# Shaping an antibody interface against a staphylococcal recombinase

The target is a recombinase family protein from Staphylococcus, possibly a single domain: MKYGYIRPVTINDDLNEQKKKIETHTNEIVEEIHANNKKRNILDVLLNEKLVPGDMLYVTDLCILADSTKHLVDILDYLSQEDISCLL

The starting binder is an antibody Fv: VH: EVQLVESGGGLVQPKGSLKLSCAASGFTFSEDVMNWVRQAPGKGLEWVARIYTKVFQYATYYADSVKDRFTISRDDSQSMLYLQMNNLKTEDTAMYYCVRDESDEDENPFRYALNYWGQGTLVTVSA VL: DIQMTQSTSSLSASLGDRVTISCRASQDVSNRLNWYQQKPDGTVKVLIYYASNLHSGVPSRFSGSGSGTDYSLTISNLEQEDIATYFCQQYKKLPWTFGGGTKLEIK

Predicted starting complex, target first:
């Protein structure tokens, strides 16, 4: 299964552009509700329940997955351990 | 200050119906996945049902023991979770807990647990 | 469905003891396993998430270990407040399932 994950980084600019880029790969796009909220409930459901080995996760930039380098590395290590491809 | 308050339990006869409610406060209810978990007297915990948020189209899942008899639903505008229980059996006698999934306040996706539990409402199914 | 087995249903130990509670899954759960504590008053809280991580505010005398199908909760330096029933729970695959519980008593 191919999933897209989009998150507003600023109020106005990347969401439509993120969606357009990811729509070339999949229609299964989920959107995080809050740009500046540390709460990533939508990503959490995706990582813990929806993604299975062999699945693909599309983001337009790795910073969409996390605001800190530590958490980004933790997420990428998890995806690698679970045989899930993260693609740009 | 997360609060989950269950109500609607009571004594009911086999094949009867009952609707449980859970009033949520202290968090943004519409953003969180919700569950019912039950515990028969002197027994262990059994997950019963789960309802997702609007982003996941309010998808629902049930334990096999209650499938087609129980319906989980939510009203995000009133911050209410419901469990409609039909065709009740004596085996459904239990304390029923309203349970909220972990909220990731610090970008830790691996902290993924049934973390916030109400006090429960007792359902007794007896002839 | 994934069956979770806690082979010890009750356990009696002394204050200061170290105890280990086992949990076995019927198939690989890939560390998607939590440990819960239910106090005698019925309140439930998370002790361990993702097999081995200590949940916020949980004393460091609790630890989790294991992988694949075999998992353990260890409580070192047992205290009176540790009187409770302990449950493992998998979230690899719906339906979520709990072990049958291990009731810990202090003699």
């Amino acid at each position: 299964m191919k999933y897209g994950y989009i998150r507003p980084v600023t109020i106005n600019d990347d969401l439509n552009e993120q969606k357009k880029k990811i729509e070339t790969h999949t229609n299964e796009i989920v959107e995080e509700i809050h740009a500046n909220n540390k709460k990533r409930n939508i990503l959490d459901v995706l990582l813990n329940e929806k993604l299975v080995p062999g699945d693909m996760l599309y983001v337009t930039d790795l910073c969409i997955l996390a605001d800190s380098t530590k958490h980004l590395v933790d997420i990428l290590d998890y995806l690698s351990q679970e045989d899930i491809s993260c693609l740009l | 200050e997360v609060q989950l308050v269950e109500s609607g339990g009571g004594l009911v006869q086999p094949k009867g119906s009952l609707k449980l409610s859970c009033a949520a406060s202290g968090f943004t209810f519409s953003e969180d996945v919700m569950n019912w978990v039950r515990q028969a007297p002197g027994k262990g915990l059994e997950w019963v049902a789960r309802i997702y948020t609007k982003v996941f189209q309010y998808a629902t899942y049930y334990a096999d023991s209650v499938k087609d008899r129980f319906t989980i639903s939510r009203d995000d505008s009133q911050s209410m979770l419901y469990l409609q229980m039909n065709n009740l059996k004596t085996e459904d006698t239990a304390m029923y807990y309203c349970v909220r999934d972990e909220s990731d306040e610090d970008e830790n996706p691996f902290r993924y647990a049934l973390n916030y539990w109400g006090q429960g409402t007792l359902v007794t199914v007896s002839a | 469905d994934i069956q979770m087995t806690q082979s010890t249903s009750s356990l009696s130990a002394s204050l200061g003891d170290r105890v280990t509670i086992s949990c076995r899954a019927s198939q690989d759960v890939s560390n998607r396993l939590n440990w819960y504590q239910q106090k005698p008053d019925g309140t439930v809280k998370v002790l361990i998430y993702y097999a081995s991580n200590l949940h916020s505010g949980v004393p460091s005398r609790f630890s989790g270990s294991g992988s694949g199908t075999d998992y353990s909760l260890t409580i070192s330096n047992l205290e009176q407040e540790d009187i409770a029933t302990y449950f493992c729970q998998q979230y690899k695959k719906l339906p979520w399932t709990f072990g049958g519980g291990t009731k810990l008593e202090i003699k």

The site includes the target's K38–R40 loop, a helical stretch from N41 to K50, and another from H71 to E82. Target residues have no prefix, while H: and L: mark the antibody's heavy and light chains, each numbered sequentially. All structures and binding effects here, however plausible, are computed rather than measured.

Each candidate is made from, and compared with, the best design so far, called the parent.

## The K39 loop and the surface around E49

What do H:D32L in CDR-H1 and H:D104E in CDR-H3 do together?

Prediction: Binding is computed to be essentially unchanged, and the parent stays. Leucine gives up a salt bridge to K39 and a hydrogen bond to N41. The longer glutamate, still near the negative D44, gains a hydrogen bond to the R40 backbone, which may compensate.

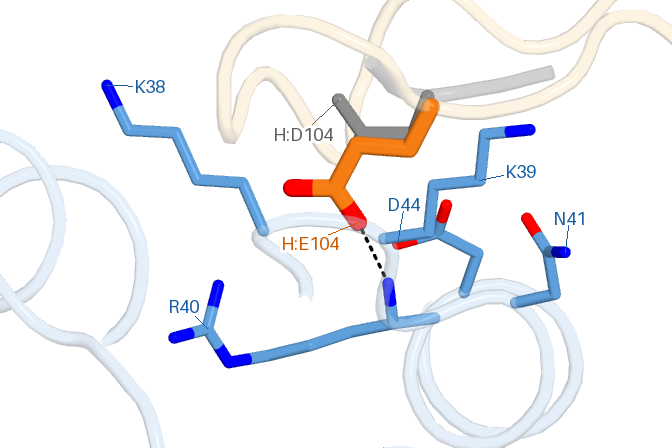
H:D104E is shown with the old side chain gray, the new one orange, and target residues including R40 and D44 blue. Each close-up shows one of several predicted models, with close polar atoms joined by dashes; the discussion ignores those that don't recur across predictions.

How does CDR-H3 respond to H:R100W and H:Y112K?

Prediction: The pair is computed to be strongly unfavorable. It removes a positive charge near K39, but also the tyrosine that lies against D44, N48 and E49 and hydrogen-bonds to E49. No reliable bound structure emerges, so blaming the lost ring is only an inference.

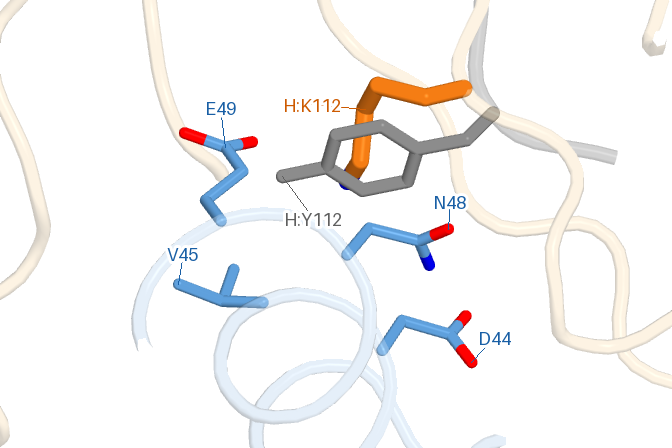
H:Y112K is shown with D44, V45, N48 and E49.

What if H:D104S accompanies L:Y91W in CDR-L3?

Prediction: This candidate is predicted to bind more weakly. Serine removes the like charge beside D44 but only grazes the target, while tryptophan keeps tyrosine's contact with N48. Packing lost elsewhere, between H:P109 and L47 and between L:Y50 and Y78, may explain the decline.

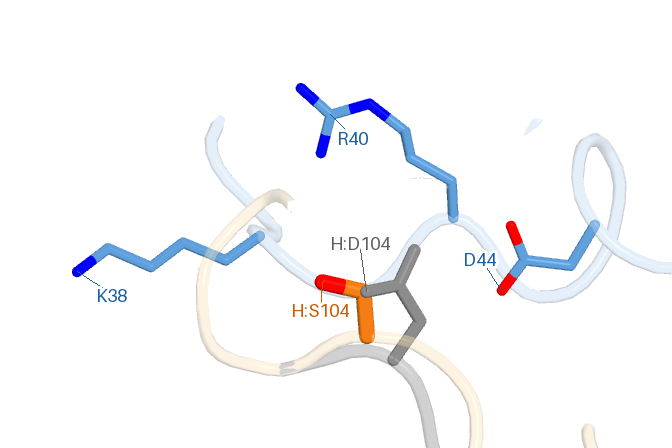
H:D104S appears beside K38, R40 and D44.

What follows from H:F56H in CDR-H2 plus H:Y112M?

Prediction: These mutations are predicted to destabilize the complex severely. In the parent, H:F56 covers I42, V45 and K50, a largely nonpolar surface that histidine probably suits less well. Methionine lacks the hydroxyl that H:Y112 offers E49. The new contacts cannot be modelled with confidence.

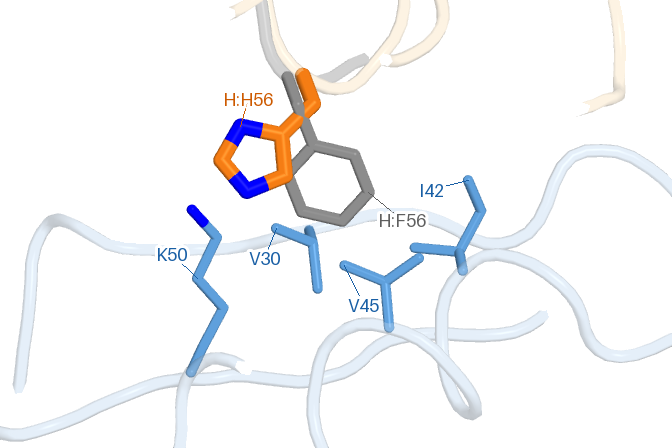
H:F56H is overlaid on the parent's pose near V30, I42, V45 and K50.

Do two conservative mutations, H:E31D in CDR-H1 and H:F110L in CDR-H3, matter?

Prediction: Together they are predicted to weaken binding. Aspartate keeps the backbone hydrogen bond to N41 but loses glutamate's links to H34 and K39, plausibly because it is a carbon shorter. Leucine still meets Y78 but, unlike phenylalanine, misses D74.

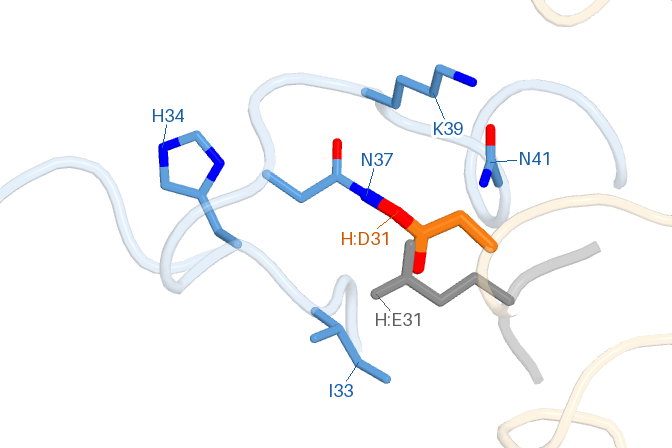
H:E31D is drawn with H34, K39 and N41.

How does H:D104E fare alongside H:R50Y in CDR-H2?

Prediction: The candidate is predicted to bind far more weakly, with no dependable placement on the target. Tyrosine cannot reproduce the salt bridge from H:R50 to E49. Since H:D104E is tolerated with H:D32L, the missing arginine is the likelier cause.

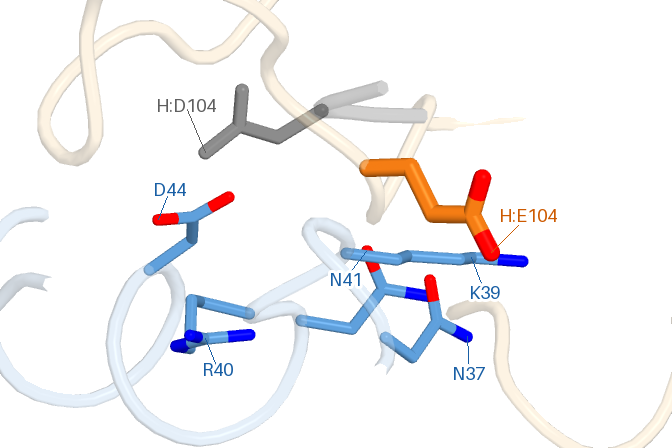
H:D104E is overlaid on the parent's pose near K39, R40 and D44.

What about H:Y52R in CDR-H2 with L:Y91L?

Prediction: This combination is computed to be highly unfavorable. The parent's H:Y52 rests on V45 and E49 and hydrogen-bonds to the latter, while L:Y91 touches N48. Arginine might seem a natural partner for E49, but it may crowd the positive H:R50. There is no trustworthy structure to check this against.

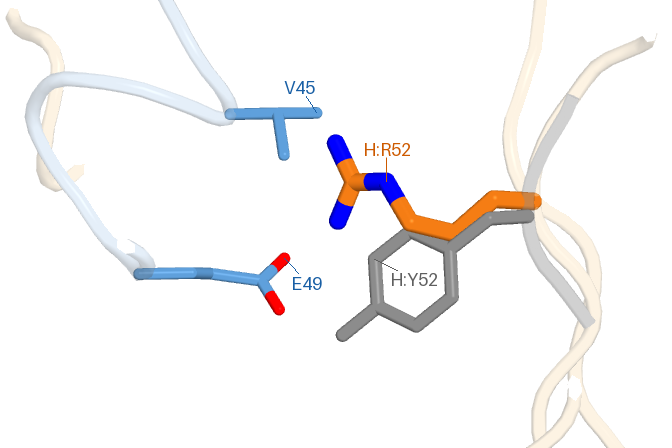
H:Y52R is overlaid on the parent's pose beside V45 and E49.

## The helix bearing I75 and Y78

What happens with H:Y52L and, in CDR-H3, H:P109I?

Prediction: The pair is predicted to strengthen binding, and this candidate becomes the parent. Isoleucine loses proline's backbone hydrogen bond to N48 but extends its packing from L47 and I75 to D74 and Y78. L:K92 also gains a salt bridge to E82. Leucine gives up the E49 hydrogen bond and only brushes the target, so the gain plausibly arises along the Y78 helix, though neither mutation is tested alone.

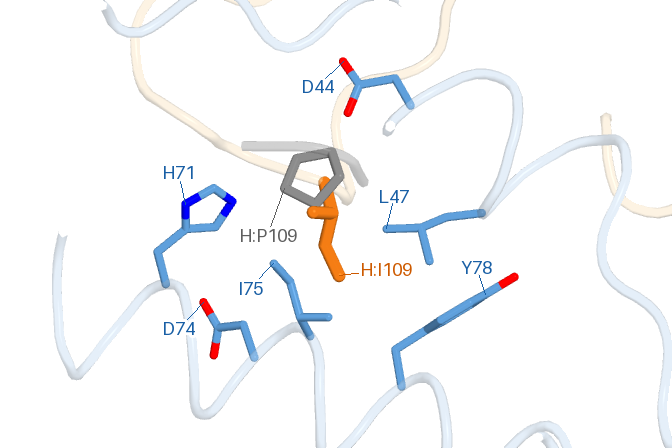
H:P109I is shown among L47, D74, I75 and Y78.

How do two leucines, H:I109L and L:Y91L, compare with this parent?

Prediction: They are predicted to destabilize the complex. H:L109 keeps D74 and I75 but loses L47 and Y78, suggesting that where a side chain branches matters here. The light-chain mutation removes a faint contact with N48, and H:E107 loses its salt bridge to R40.

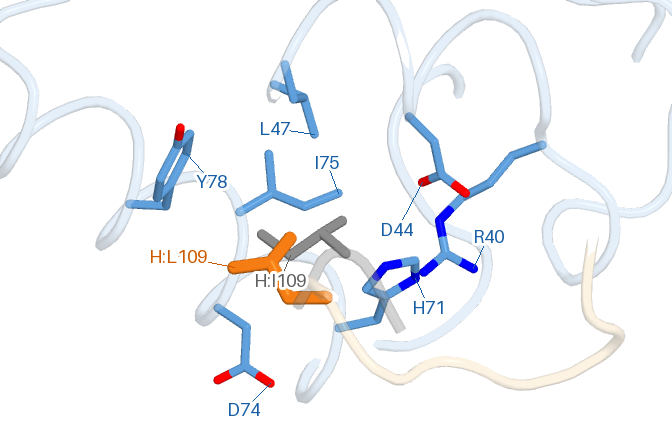
H:I109L appears with L47, D74, I75 and Y78.

## Around D44 and V45

What is the effect of replacing two CDR-H3 charges through H:R100I and H:D104L?

Prediction: The change is computed to be favorable, giving a new parent. Isoleucine makes no lasting contact and leucine only skims K39. However, the like-charge pairings of H:R100 with K39 and H:D104 with D44 disappear, and H:L52 and H:F56 gain packing against V45 and L46, respectively. These gains may outweigh the hydrogen bonds that CDR-H1 loses.

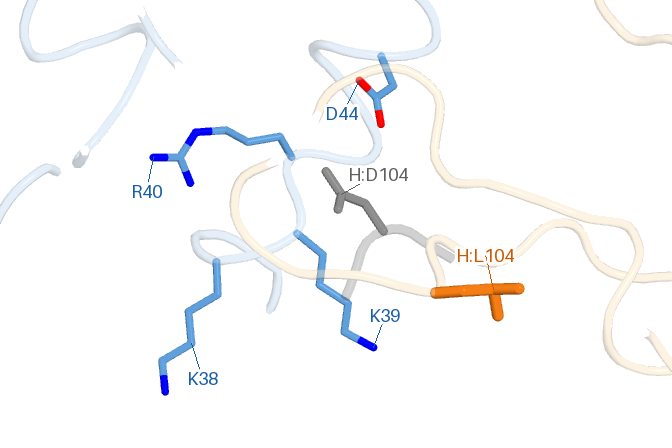
H:D104L is drawn near K38, K39, R40 and D44.

What comes of combining H:T53M in CDR-H2, the reversion H:I100R, and L:L94K in CDR-L3?

Prediction: This candidate is predicted to bind more tightly, and all three mutations carry forward. Threonine hardly reaches I42, whereas methionine spreads over N41, I42 and V45. Lysine turns simple packing against E49 into a salt bridge, and CDR-H1 regains its hydrogen bonds to H34 and N41. The restored arginine has no stable contact, so isoleucine there appears dispensable.

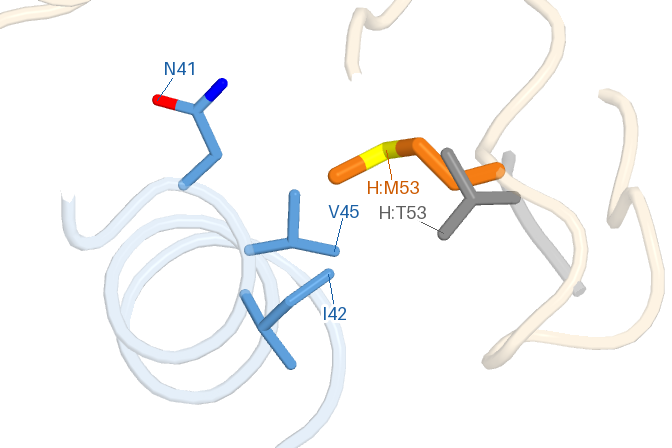
H:T53M is shown with N41, I42 and V45.

What if H:L52Y and H:M53T now restore the original CDR-H2?

Prediction: The reversal is predicted to weaken binding sharply. It removes the leucine against V45 and the methionine across N41, I42 and V45, and no convincing complex is modelled. The starting design accommodates both restored residues, so their effect seems to depend on the surrounding sequence in a way the contacts do not explain.

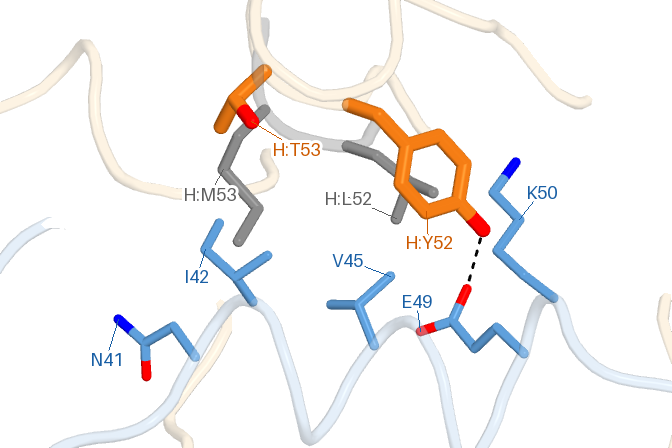
H:L52Y and H:M53T appear near N41, I42, V45 and E49.

How do the ring swaps H:F56W and H:Y112H fare?

Prediction: They are computed to be very unfavorable. Tryptophan touches the same residues as phenylalanine despite its extra bulk. Histidine loses tyrosine's packing along the helix and its hydrogen bonds to E49 and the V45 backbone, keeping only a glancing contact with E49. That loss is the more likely culprit.

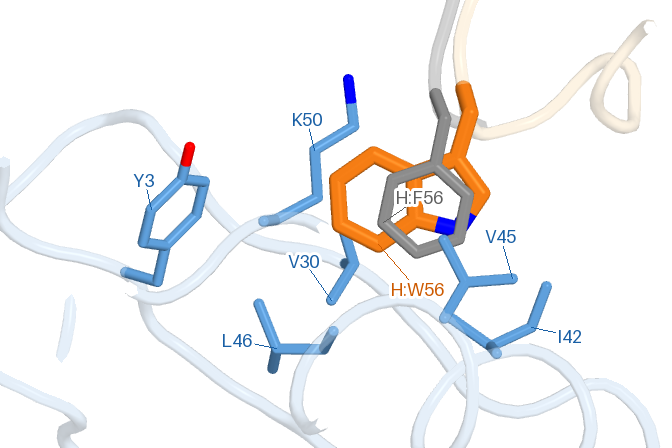
H:F56W is drawn among V30, I42, V45, L46 and K50.

What does H:L52Q do together with L:R32I in CDR-L1?

Prediction: The candidate is predicted to bind much more weakly. Glutamine keeps the V45 contact and adds a hydrogen bond to E49, but isoleucine loses arginine's hydrogen bond to Y78. H:M53, H:F56 and H:Y112 each shed some packing too, which the new polar contact apparently cannot repay.

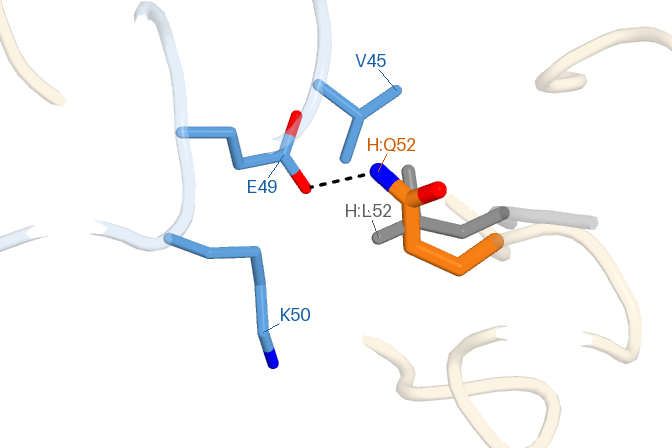
H:L52Q is shown beside V45, E49 and K50.

## The K38–N41 backbone and the surrounding contacts

Where do H:L52M and H:L104A lead?

Prediction: They are predicted to stabilize the complex, and both join the parent. Methionine preserves the contact with V45. H:L104 scarcely touches K38, but alanine nestles against K39 and R40 and makes a backbone hydrogen bond to N41. H:E105 also pairs backbones with K38, suggesting that the small side chain lets the loop settle closer. Elsewhere, framework residue H:Y61 gains a hydrogen bond to K50.

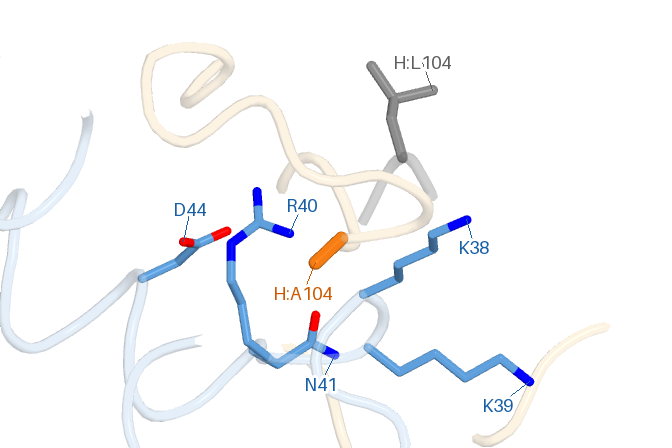
H:L104A appears with K38, K39, R40 and N41.

What results from H:M52V, L:R32G and, in CDR-H3, H:E105Q?

Prediction: The trio is predicted to weaken binding greatly. Valine still meets V45, but glycine abandons arginine's hydrogen bonds to Y78 and the N48 backbone, along with its salt bridge to E82. The backbone bonds from H:E105 to K38 and H:A104 to N41 also vanish, so the damage may come from both regions.

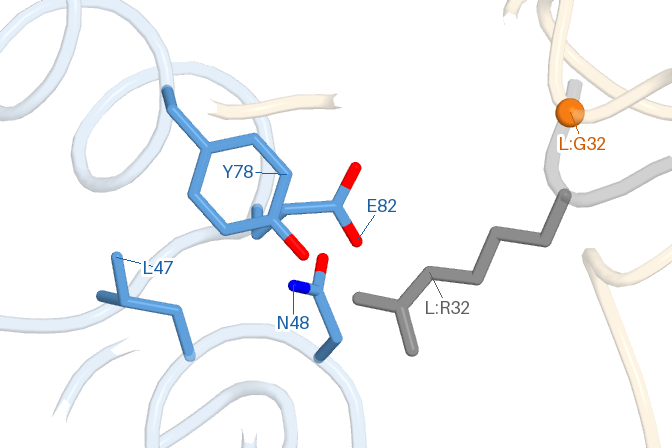
L:R32G is drawn with L47, N48, Y78 and E82.

How does H:I109L behave when paired with H:R50V?

Prediction: This pairing is computed to be strongly unfavorable. Short, neutral valine hardly reaches E49 and cannot keep the salt bridge. Leucine again holds D74 and I75 but misses Y78, consistent with isoleucine fitting this helix better.

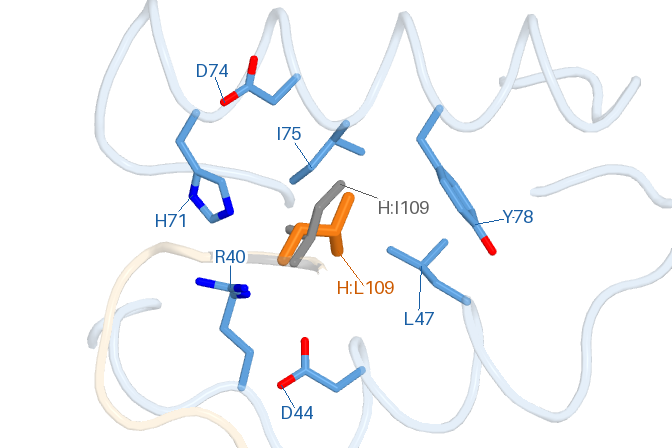
H:I109L is shown near D74, I75 and Y78.

What do H:E31Q and the CDR-H3 mutation H:S103H bring?

Prediction: The candidate is predicted to bind more weakly. Glutamine retains I33 and N41 but loses H34. Histidine trades serine's hydrogen bond to N41 for packing against N41 and D44. Its bulk may displace the neighbouring H:A104, which loses its hold on K39, R40 and N41.

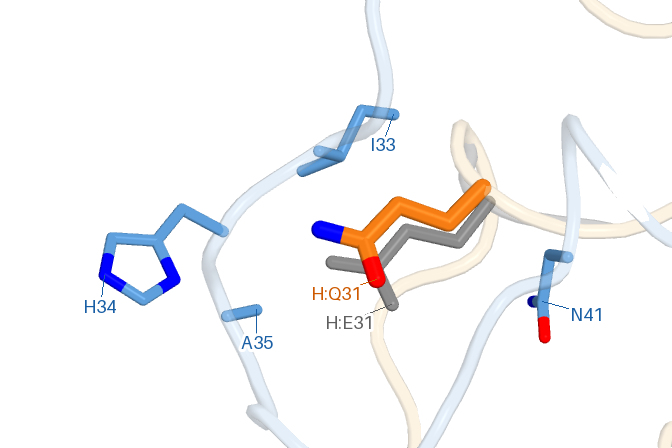
H:E31Q appears with I33, H34, A35 and N41.

## The whole interface

The best design overall carries H:Y52M, H:T53M, H:D104A, H:P109I and L:L94K: VH: EVQLVESGGGLVQPKGSLKLSCAASGFTFSEDVMNWVRQAPGKGLEWVARIMMKVFQYATYYADSVKDRFTISRDDSQSMLYLQMNNLKTEDTAMYYCVRDESAEDENIFRYALNYWGQGTLVTVSA VL: DIQMTQSTSSLSASLGDRVTISCRASQDVSNRLNWYQQKPDGTVKVLIYYASNLHSGVPSRFSGSGSGTDYSLTISNLEQEDIATYFCQQYKKKPWTFGGGTKLEIK

Its interface is modelled with confidence, and it is predicted to bind far more tightly than the starting design.

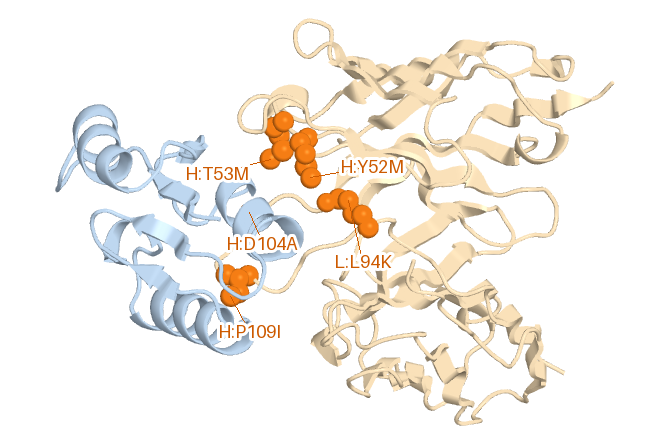
The final complex shows the target in pale blue, the binder in pale orange, and side chains that differ from the start as orange spheres.

Because every candidate combines mutations, the preferences at single positions are inferences. The predictions favor nonpolar side chains over the patch around I42 and V45, supplied by H:M52, H:M53, H:V55 and H:F56. They also favor isoleucine at H:I109, spanning D74, I75 and Y78.

Around this packing, the favored polar partners are the positive H:R50 and L:K94 for E49, the ring and hydroxyl of H:Y112 for the same helix, and the long, basic L:R32 for N48, Y78 and E82. H:E31 supplies the reach to H34, while the small H:S103 and H:A104 suit a close approach to the target's K38–N41 stretch.

The predictions argue against an acidic side chain beside D44, bulk where CDR-H3 approaches the target loop, and leucine in place of H:I109. Above all, they favor keeping H:R50, H:F56, H:Y112 and L:R32, since every candidate that replaces one of them is predicted to bind far more weakly.